Biochemist: The target is an ANR family transcriptional regulator from Sphingomonas: MSTTVLFYQDRARQAHADAASATLDNVRDRWLRAAKAWDEMAVRAEKTEQRRSVNEEAKLSVSMMAI

The starting minibinder is: SEEDDEELKELALKLIRVIAEQIKADKASLKKDLKDAIKVAKAAGVKADEVAKVIAALIKGLPDADKKFAKKILKELGEISPIVGKAVEEQLAN

The predicted pose of the binder on its target:
Amino acid sequence: MSTTVLFYQDRARQAHADAASATLDNVRDRWLRAAKAWDEMAVRAEKTEQRRSVNEEAKLSVSMMAI
Amino acid sequence: SEEDDEELKELALKLIRVIAEQIKADKASLKKDLKDAIKVAKAAGVKADEVAKVIAALIKGLPDADKKFAKKILKELGEISPIVGKAVEEQLAN
Repeated sequence: MSTTVLFYQDRARQAHADAASATLDNVRDRWLRAAKAWDEMAVRAEKTEQRRSVNEEAKLSVSMMAI
Repeated sequence: SEEDDEELKELALKLIRVIAEQIKADKASLKKDLKDAIKVAKAAGVKADEVAKVIAALIKGLPDADKKFAKKILKELGEISPIVGKAVEEQLAN
């Protein structure tokens, strides 16, 4: 798992903790929206990392076949 | 792809908007969170004017009772990114 994905997940975790400690509903809702935004960044970064890994494996396989 | 690049930019701008909305929560970590969100947007290729447009729209949409938060956001931005802060002030003047 990349350091970028871990960074986004950590920020989402912190925002979820802030939401859990909120006593007012509108404050909690704002923190939950922030947590979701960080989670969406993490999901996007995971998809990018997975696509990159698949491409590198395909490129390596083609190179090895040429040997 | 161009679509993947636009999705990343849209997510980064959404992140900035929801973090800036935290100004109403009087959260001690707001300055750090906003700085991190702007750094993420810059890494995604979002220009300072694009970030400023989102923040200016948020400020323009504030009800009169919440206008005090506009000054607080602008102060925090000036410390985090003077370029973005100036761009927000220019867009608010128009």

Structural biologist: Every structure and outcome here is computed rather than measured, with each effect resting on a model's assessment of the predicted interface.

Biochemist: The first step is I38V, at a position in the binder's helix 2 with no steady target contact. Is that predicted to favour binding?

Structural biologist: Yes, it is favourable, and becomes the baseline. Valine makes no steady contact either, so the contacts don't explain the gain.

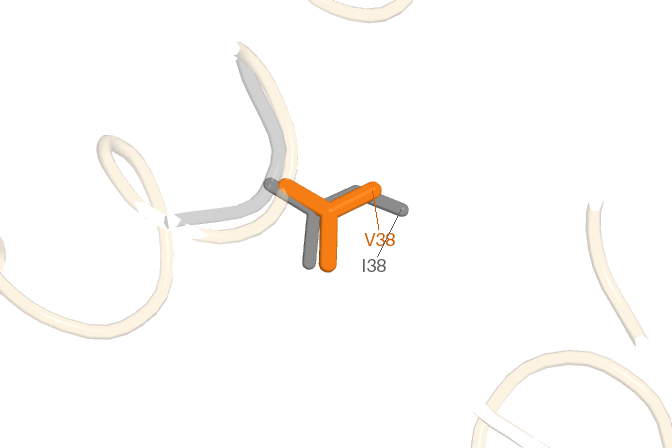
I38V is shown with no target residue nearby; close-ups colour old side chains gray, new ones orange and target residues blue. Throughout, dashed lines are the polar contacts of just the one model drawn; a bond that most other predictions lack is treated as absent in the text.

Biochemist: Next come K14S and Q22F in helix 1. The lysine forms a salt bridge with target E40, while the glutamine touches target R30 and W31 and hydrogen-bonds to R30's backbone. Does predicted binding go down?

Structural biologist: Yes, sharply, so the baseline stays. No reliable pose emerges. Losing either polar link could be responsible.

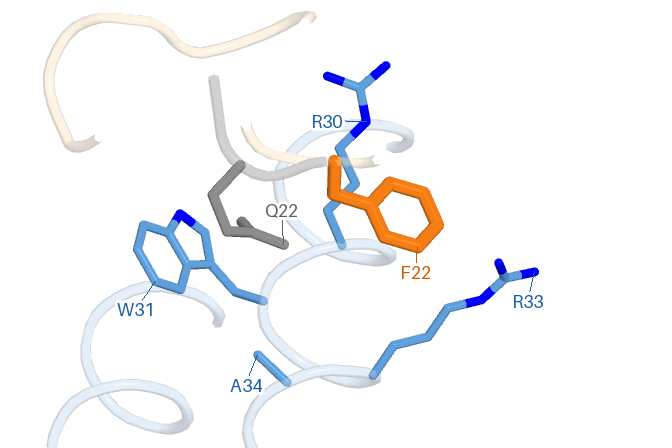
Q22F is shown with target R30, W31, R33 and A34.

Biochemist: How is modelled binding affected by I83A, at a helix 5 position without steady target contact?

Structural biologist: It isn't, really. Alanine doesn't engage the target either, which probably explains why, and the swap isn't kept.

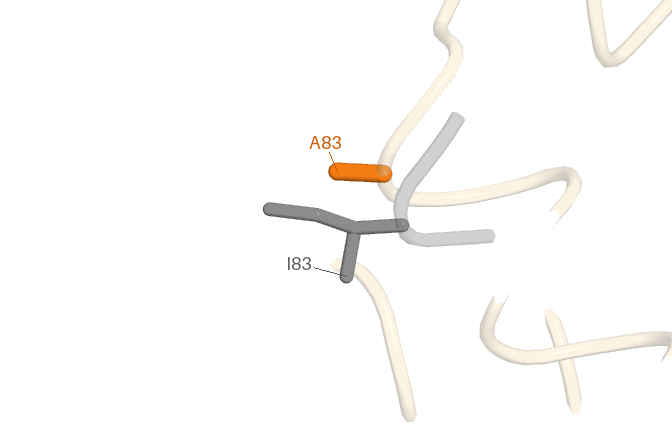
I83A is shown with no target residue close enough to draw.

Biochemist: Take L8E with A37I. The helix 1 leucine rests against target R44, and the helix 2 alanine has no steady partner. Is the prediction favourable?

Structural biologist: Yes, strongly, and both join the baseline. Binder E8 still touches R44 and adds a hydrogen bond to target T48, while I37 has no steady contact. Binder A12 and L15 now reach target M41, and Q22 trades its bond to target R30's backbone for one to the side chain. Binder D4 loses its backbone bond to R44, and K27 leaves target W31. Glutamate plausibly suits this polar, arginine-rich patch, but neither swap can take sole credit.

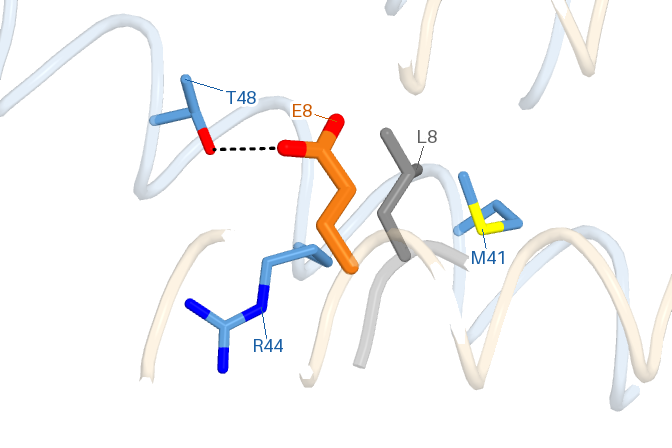
L8E is shown with target M41, R44 and T48.

Biochemist: Now L11M and D36Q. The helix 1 leucine lies against target E40 and R44. The helix 2 aspartate touches target F7, R11 and W38, forming a salt bridge with R11. Does expected binding fall?

Structural biologist: Yes, steeply, and neither is kept. The binder's placement becomes uncertain. Removing the charge that pairs with R11 may matter, as may methionine's greater flexibility.

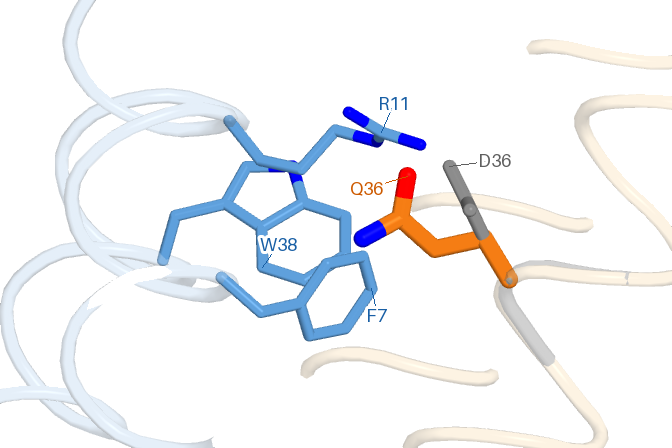
D36Q is laid onto the baseline pose beside target F7, R11 and W38.

Biochemist: Binder I19, in helix 1, meets target W38, and binder K39, in helix 2, meets target F7. How do I19N and K39N affect predicted binding?

Structural biologist: Very negatively, so both are dropped. There is no trustworthy pose, but short, polar asparagines would probably cover those aromatic rings poorly.

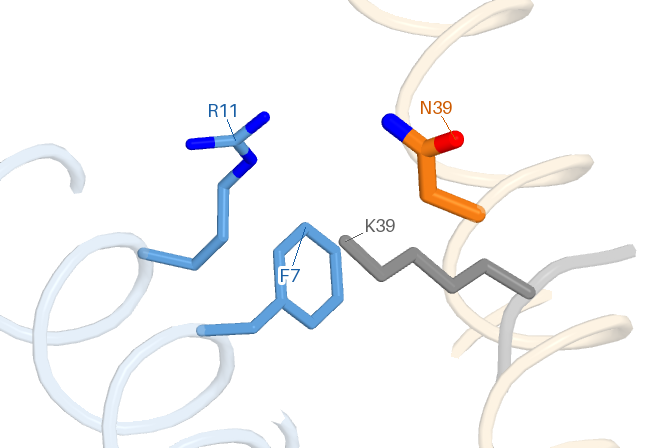
K39N is shown with target F7 and R11.

Biochemist: K14E and D36E change the binder's salt-bridge partners for target E40 and R11. Is that computed to be favourable?

Structural biologist: No, highly unfavourable, and the baseline stands. The model can't settle on a complex. Glutamate at 14 might repel E40, while at 36 it keeps the charge but may be too long.

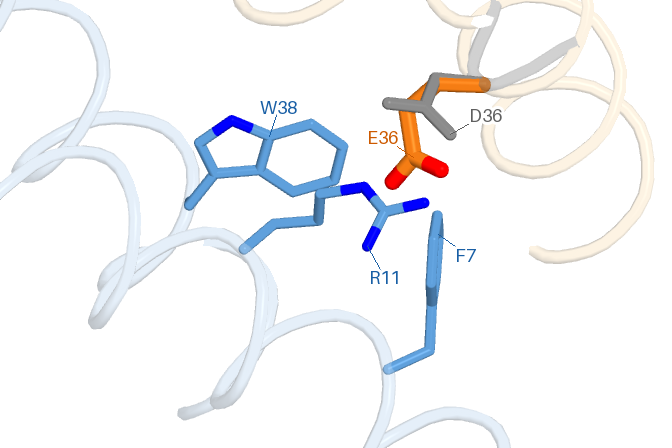
D36E is laid onto the baseline pose beside target F7, R11 and W38.

Biochemist: Binder L15, in helix 1, sits against target A37, W38 and M41, and binder V40, in helix 2, also meets W38. With L15I and V40A, does modelled binding decline?

Structural biologist: Yes, greatly, so neither stays. Isoleucine touches target A34, A37 and W38 but not M41. Alanine still reaches W38, and binder K32 loses its hydrogen bond to target Q14. Altered branching and a smaller side chain may loosen the hydrophobic fit.

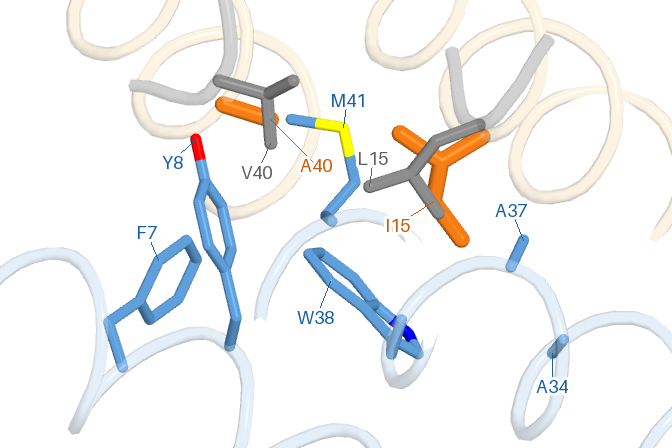
L15I and V40A are shown with target F7, Y8, A34, A37, W38 and M41.

Biochemist: Binder V18, in helix 1, touches target A34. What does V18F do to predicted binding?

Structural biologist: It weakens it, so valine stays. The ring reaches target R30 as well as A34, but binder Q22 loses its hydrogen bond and packing with R30, and binder L11 leaves target R44. The extra bulk seems to displace useful contacts.

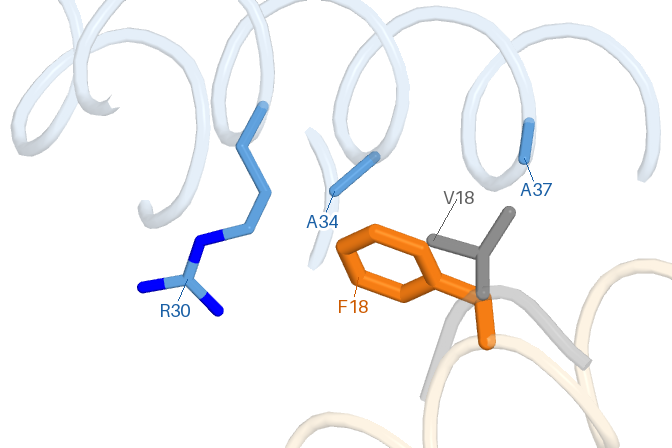
V18F is shown with target R30, A34 and A37.

Biochemist: In helix 1, binder L11 contacts target E40 and R44, and A12 contacts target M41. Are L11Y and A12E expected to help?

Structural biologist: No, they hurt badly and are discarded. Both positions keep their partners, but binder D4 and E7 lose salt bridges to target R51 and R44 respectively, and Q22 loses its hydrogen bond to target R30. The larger side chains may shift the helix.

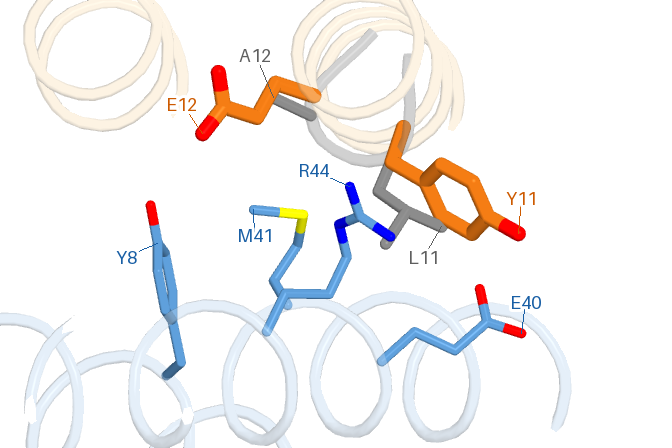
L11Y and A12E are shown with target Y8, E40, M41 and R44.

Biochemist: Next are A12S and K32E. The alanine touches target M41. The helix 2 lysine hydrogen-bonds to target Q14 and lies against target R11, despite their like charges. Does computed binding drop?

Structural biologist: Yes, it drops, and the baseline holds. Serine still touches M41, while glutamate finds no steady partner, not even R11. A hydroxyl may suit the methionine poorly, but the two effects can't be separated.

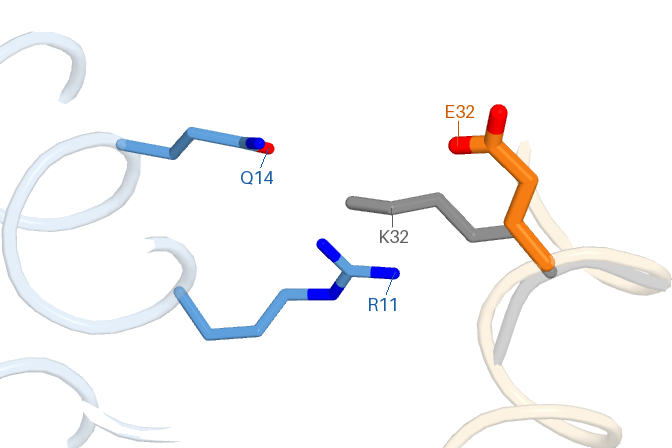
K32E is shown with target R11 and Q14.

Biochemist: Binder D4, in helix 1, touches target R51 and forms a salt bridge with it, while K32 meets target R11 and Q14. How do D4E and K32L affect predicted binding?

Structural biologist: Hardly at all, and they aren't adopted. Glutamate preserves the R51 contacts, leucine has no steady partner, and binder V40 gains contact with target F7. Relief of charge repulsion might offset the lost hydrogen bond.

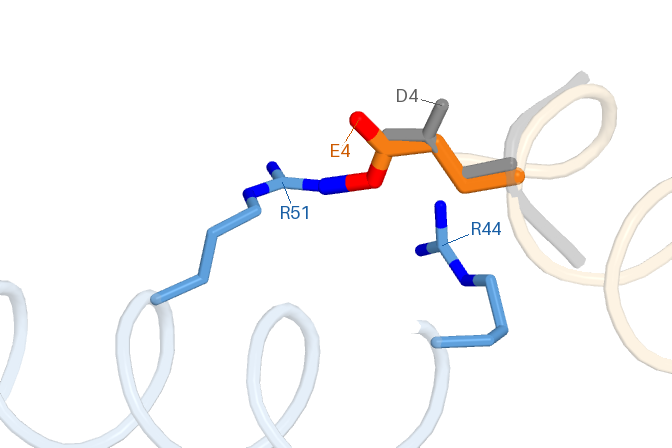
D4E is shown with target R44 and R51.

Biochemist: Is D4E alone, at that same salt bridge to target R51, a favourable swap in the model?

Structural biologist: It is neutral, so aspartate stays. The bridge and packing persist, suggesting that either acid serves. It also implies that K32L has little net effect in the previous step.

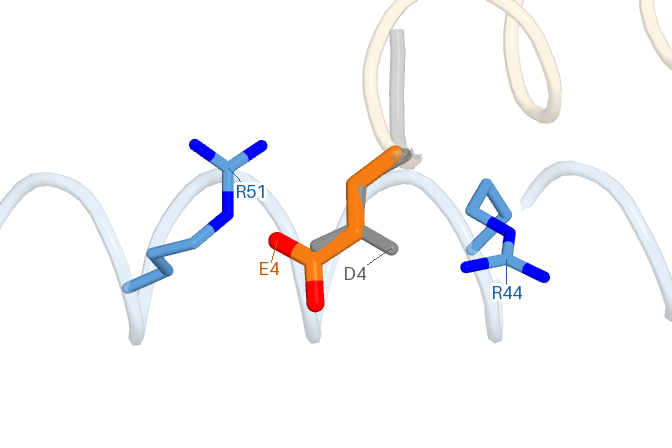
D4E alone is shown with target R44 and R51.

Biochemist: Binder V40 rests on target W38. After V40F, does expected binding go down?

Structural biologist: Yes, a long way, and valine is retained. No dependable pose remains. The ring is probably too large for the space beside W38.

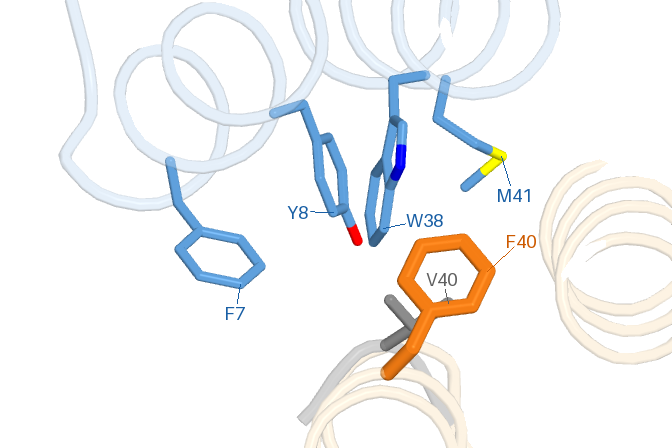
V40F is shown with target F7, Y8, W38 and M41.

Biochemist: L11W replaces the leucine against target E40 and R44, and D36E the aspartate against target F7, R11 and W38. How does modelled binding respond?

Structural biologist: Very negatively, and neither carries forward. The binding arrangement is unresolved. Both swaps add bulk, so either might crowd the interface.

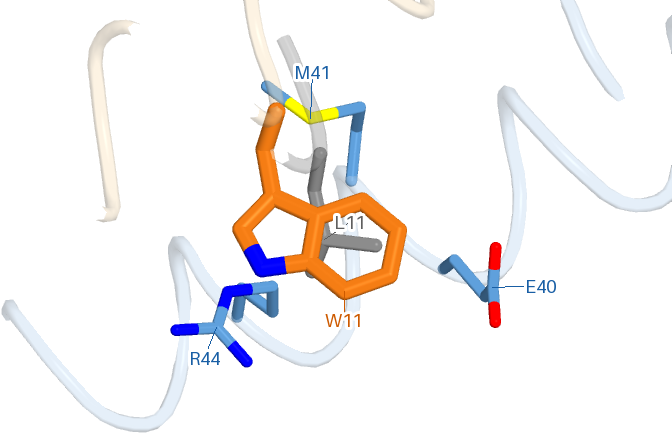
L11W is shown with target E40, M41 and R44.

Biochemist: K14H and D36V again replace the residues bridging to target E40 and R11. Is this pair predicted to be beneficial?

Structural biologist: No, strongly harmful, leaving the baseline unchanged. The binder can't be placed reliably. Histidine is mostly uncharged and valine is nonpolar, so both salt bridges are probably lost.

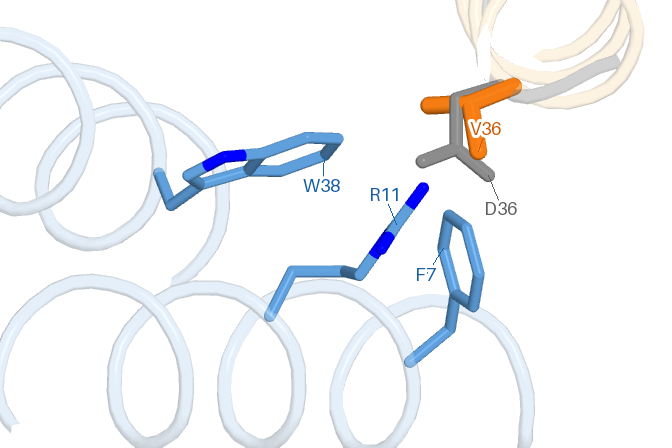
D36V is shown with target F7, R11 and W38.

Biochemist: Binder E8 touches target R44 and hydrogen-bonds to T48, while binder L15 covers target A37, W38 and M41. With E8L and L15V, does predicted binding decrease?

Structural biologist: Yes, it decreases, so neither is kept. The restored leucine touches target M41, R44 and A45 but lacks the T48 bond. Valine keeps the old partners, yet binder K32 loses its bond to target Q14, and D36 leaves target W38. The missing T48 bond or valine's shorter reach could contribute.

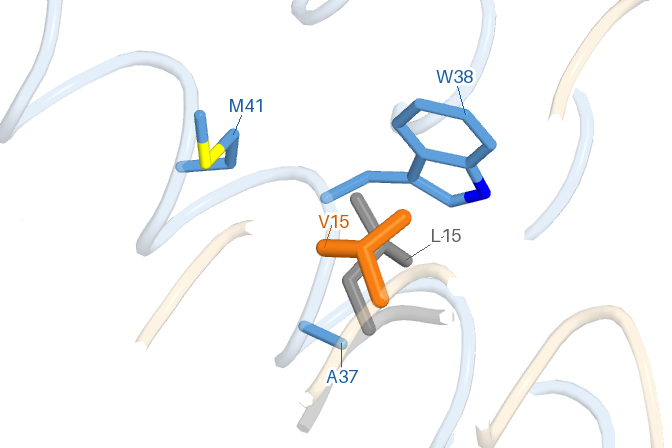
L15V is shown with target A37, W38 and M41.

Biochemist: Which design comes out best overall?

Structural biologist: The one carrying L8E, A37I and I38V. Its interface is confidently modelled, and it is predicted to bind far better than the start: SEEDDEEEKELALKLIRVIAEQIKADKASLKKDLKDIVKVAKAAGVKADEVAKVIAALIKGLPDADKKFAKKILKELGEISPIVGKAVEEQLAN

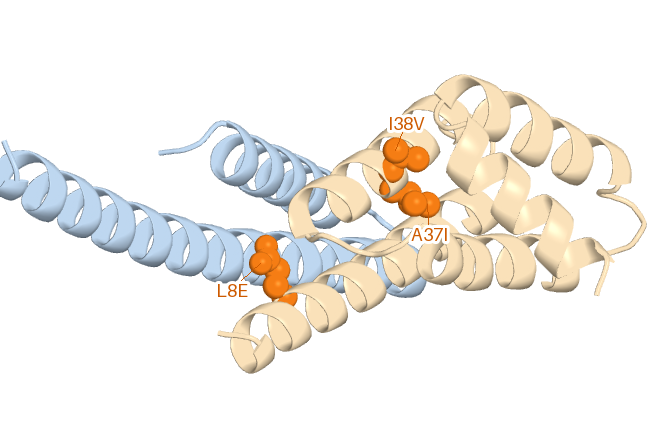
The final complex shows the target in pale blue and the binder in pale orange, with the L8E, A37I and I38V side chains as orange spheres.

Biochemist: So what does this target want from a binder?

Structural biologist: The predictions favour a closely fitted hydrophobic centre on helices 1 and 2. Binder A12, L15, V18, I19 and V40 cover target A34, A37, W38 and M41 with small or medium aliphatic side chains, with L11 alongside.

Around it, they favour complementary polar groups: binder acids at 4, 7 and 36 facing target R51, R44 and R11, lysine at 14 facing target E40, and hydrogen bonds from binder E8 and Q22 to target T48 and R30. Away from the contacts, valine is preferred to isoleucine at binder position 38. Position 4 accepts either acid, and 32 and 83 show some tolerance.

They disfavour phenylalanine at binder positions 18 and 40. Every variant altering binder L11, A12, K14, L15, I19, Q22, D36 or K39 also fares worse, even with conservative replacements. Those swaps all come in pairs, so individual blame is uncertain, but the predictions favour preserving both shape and charge there.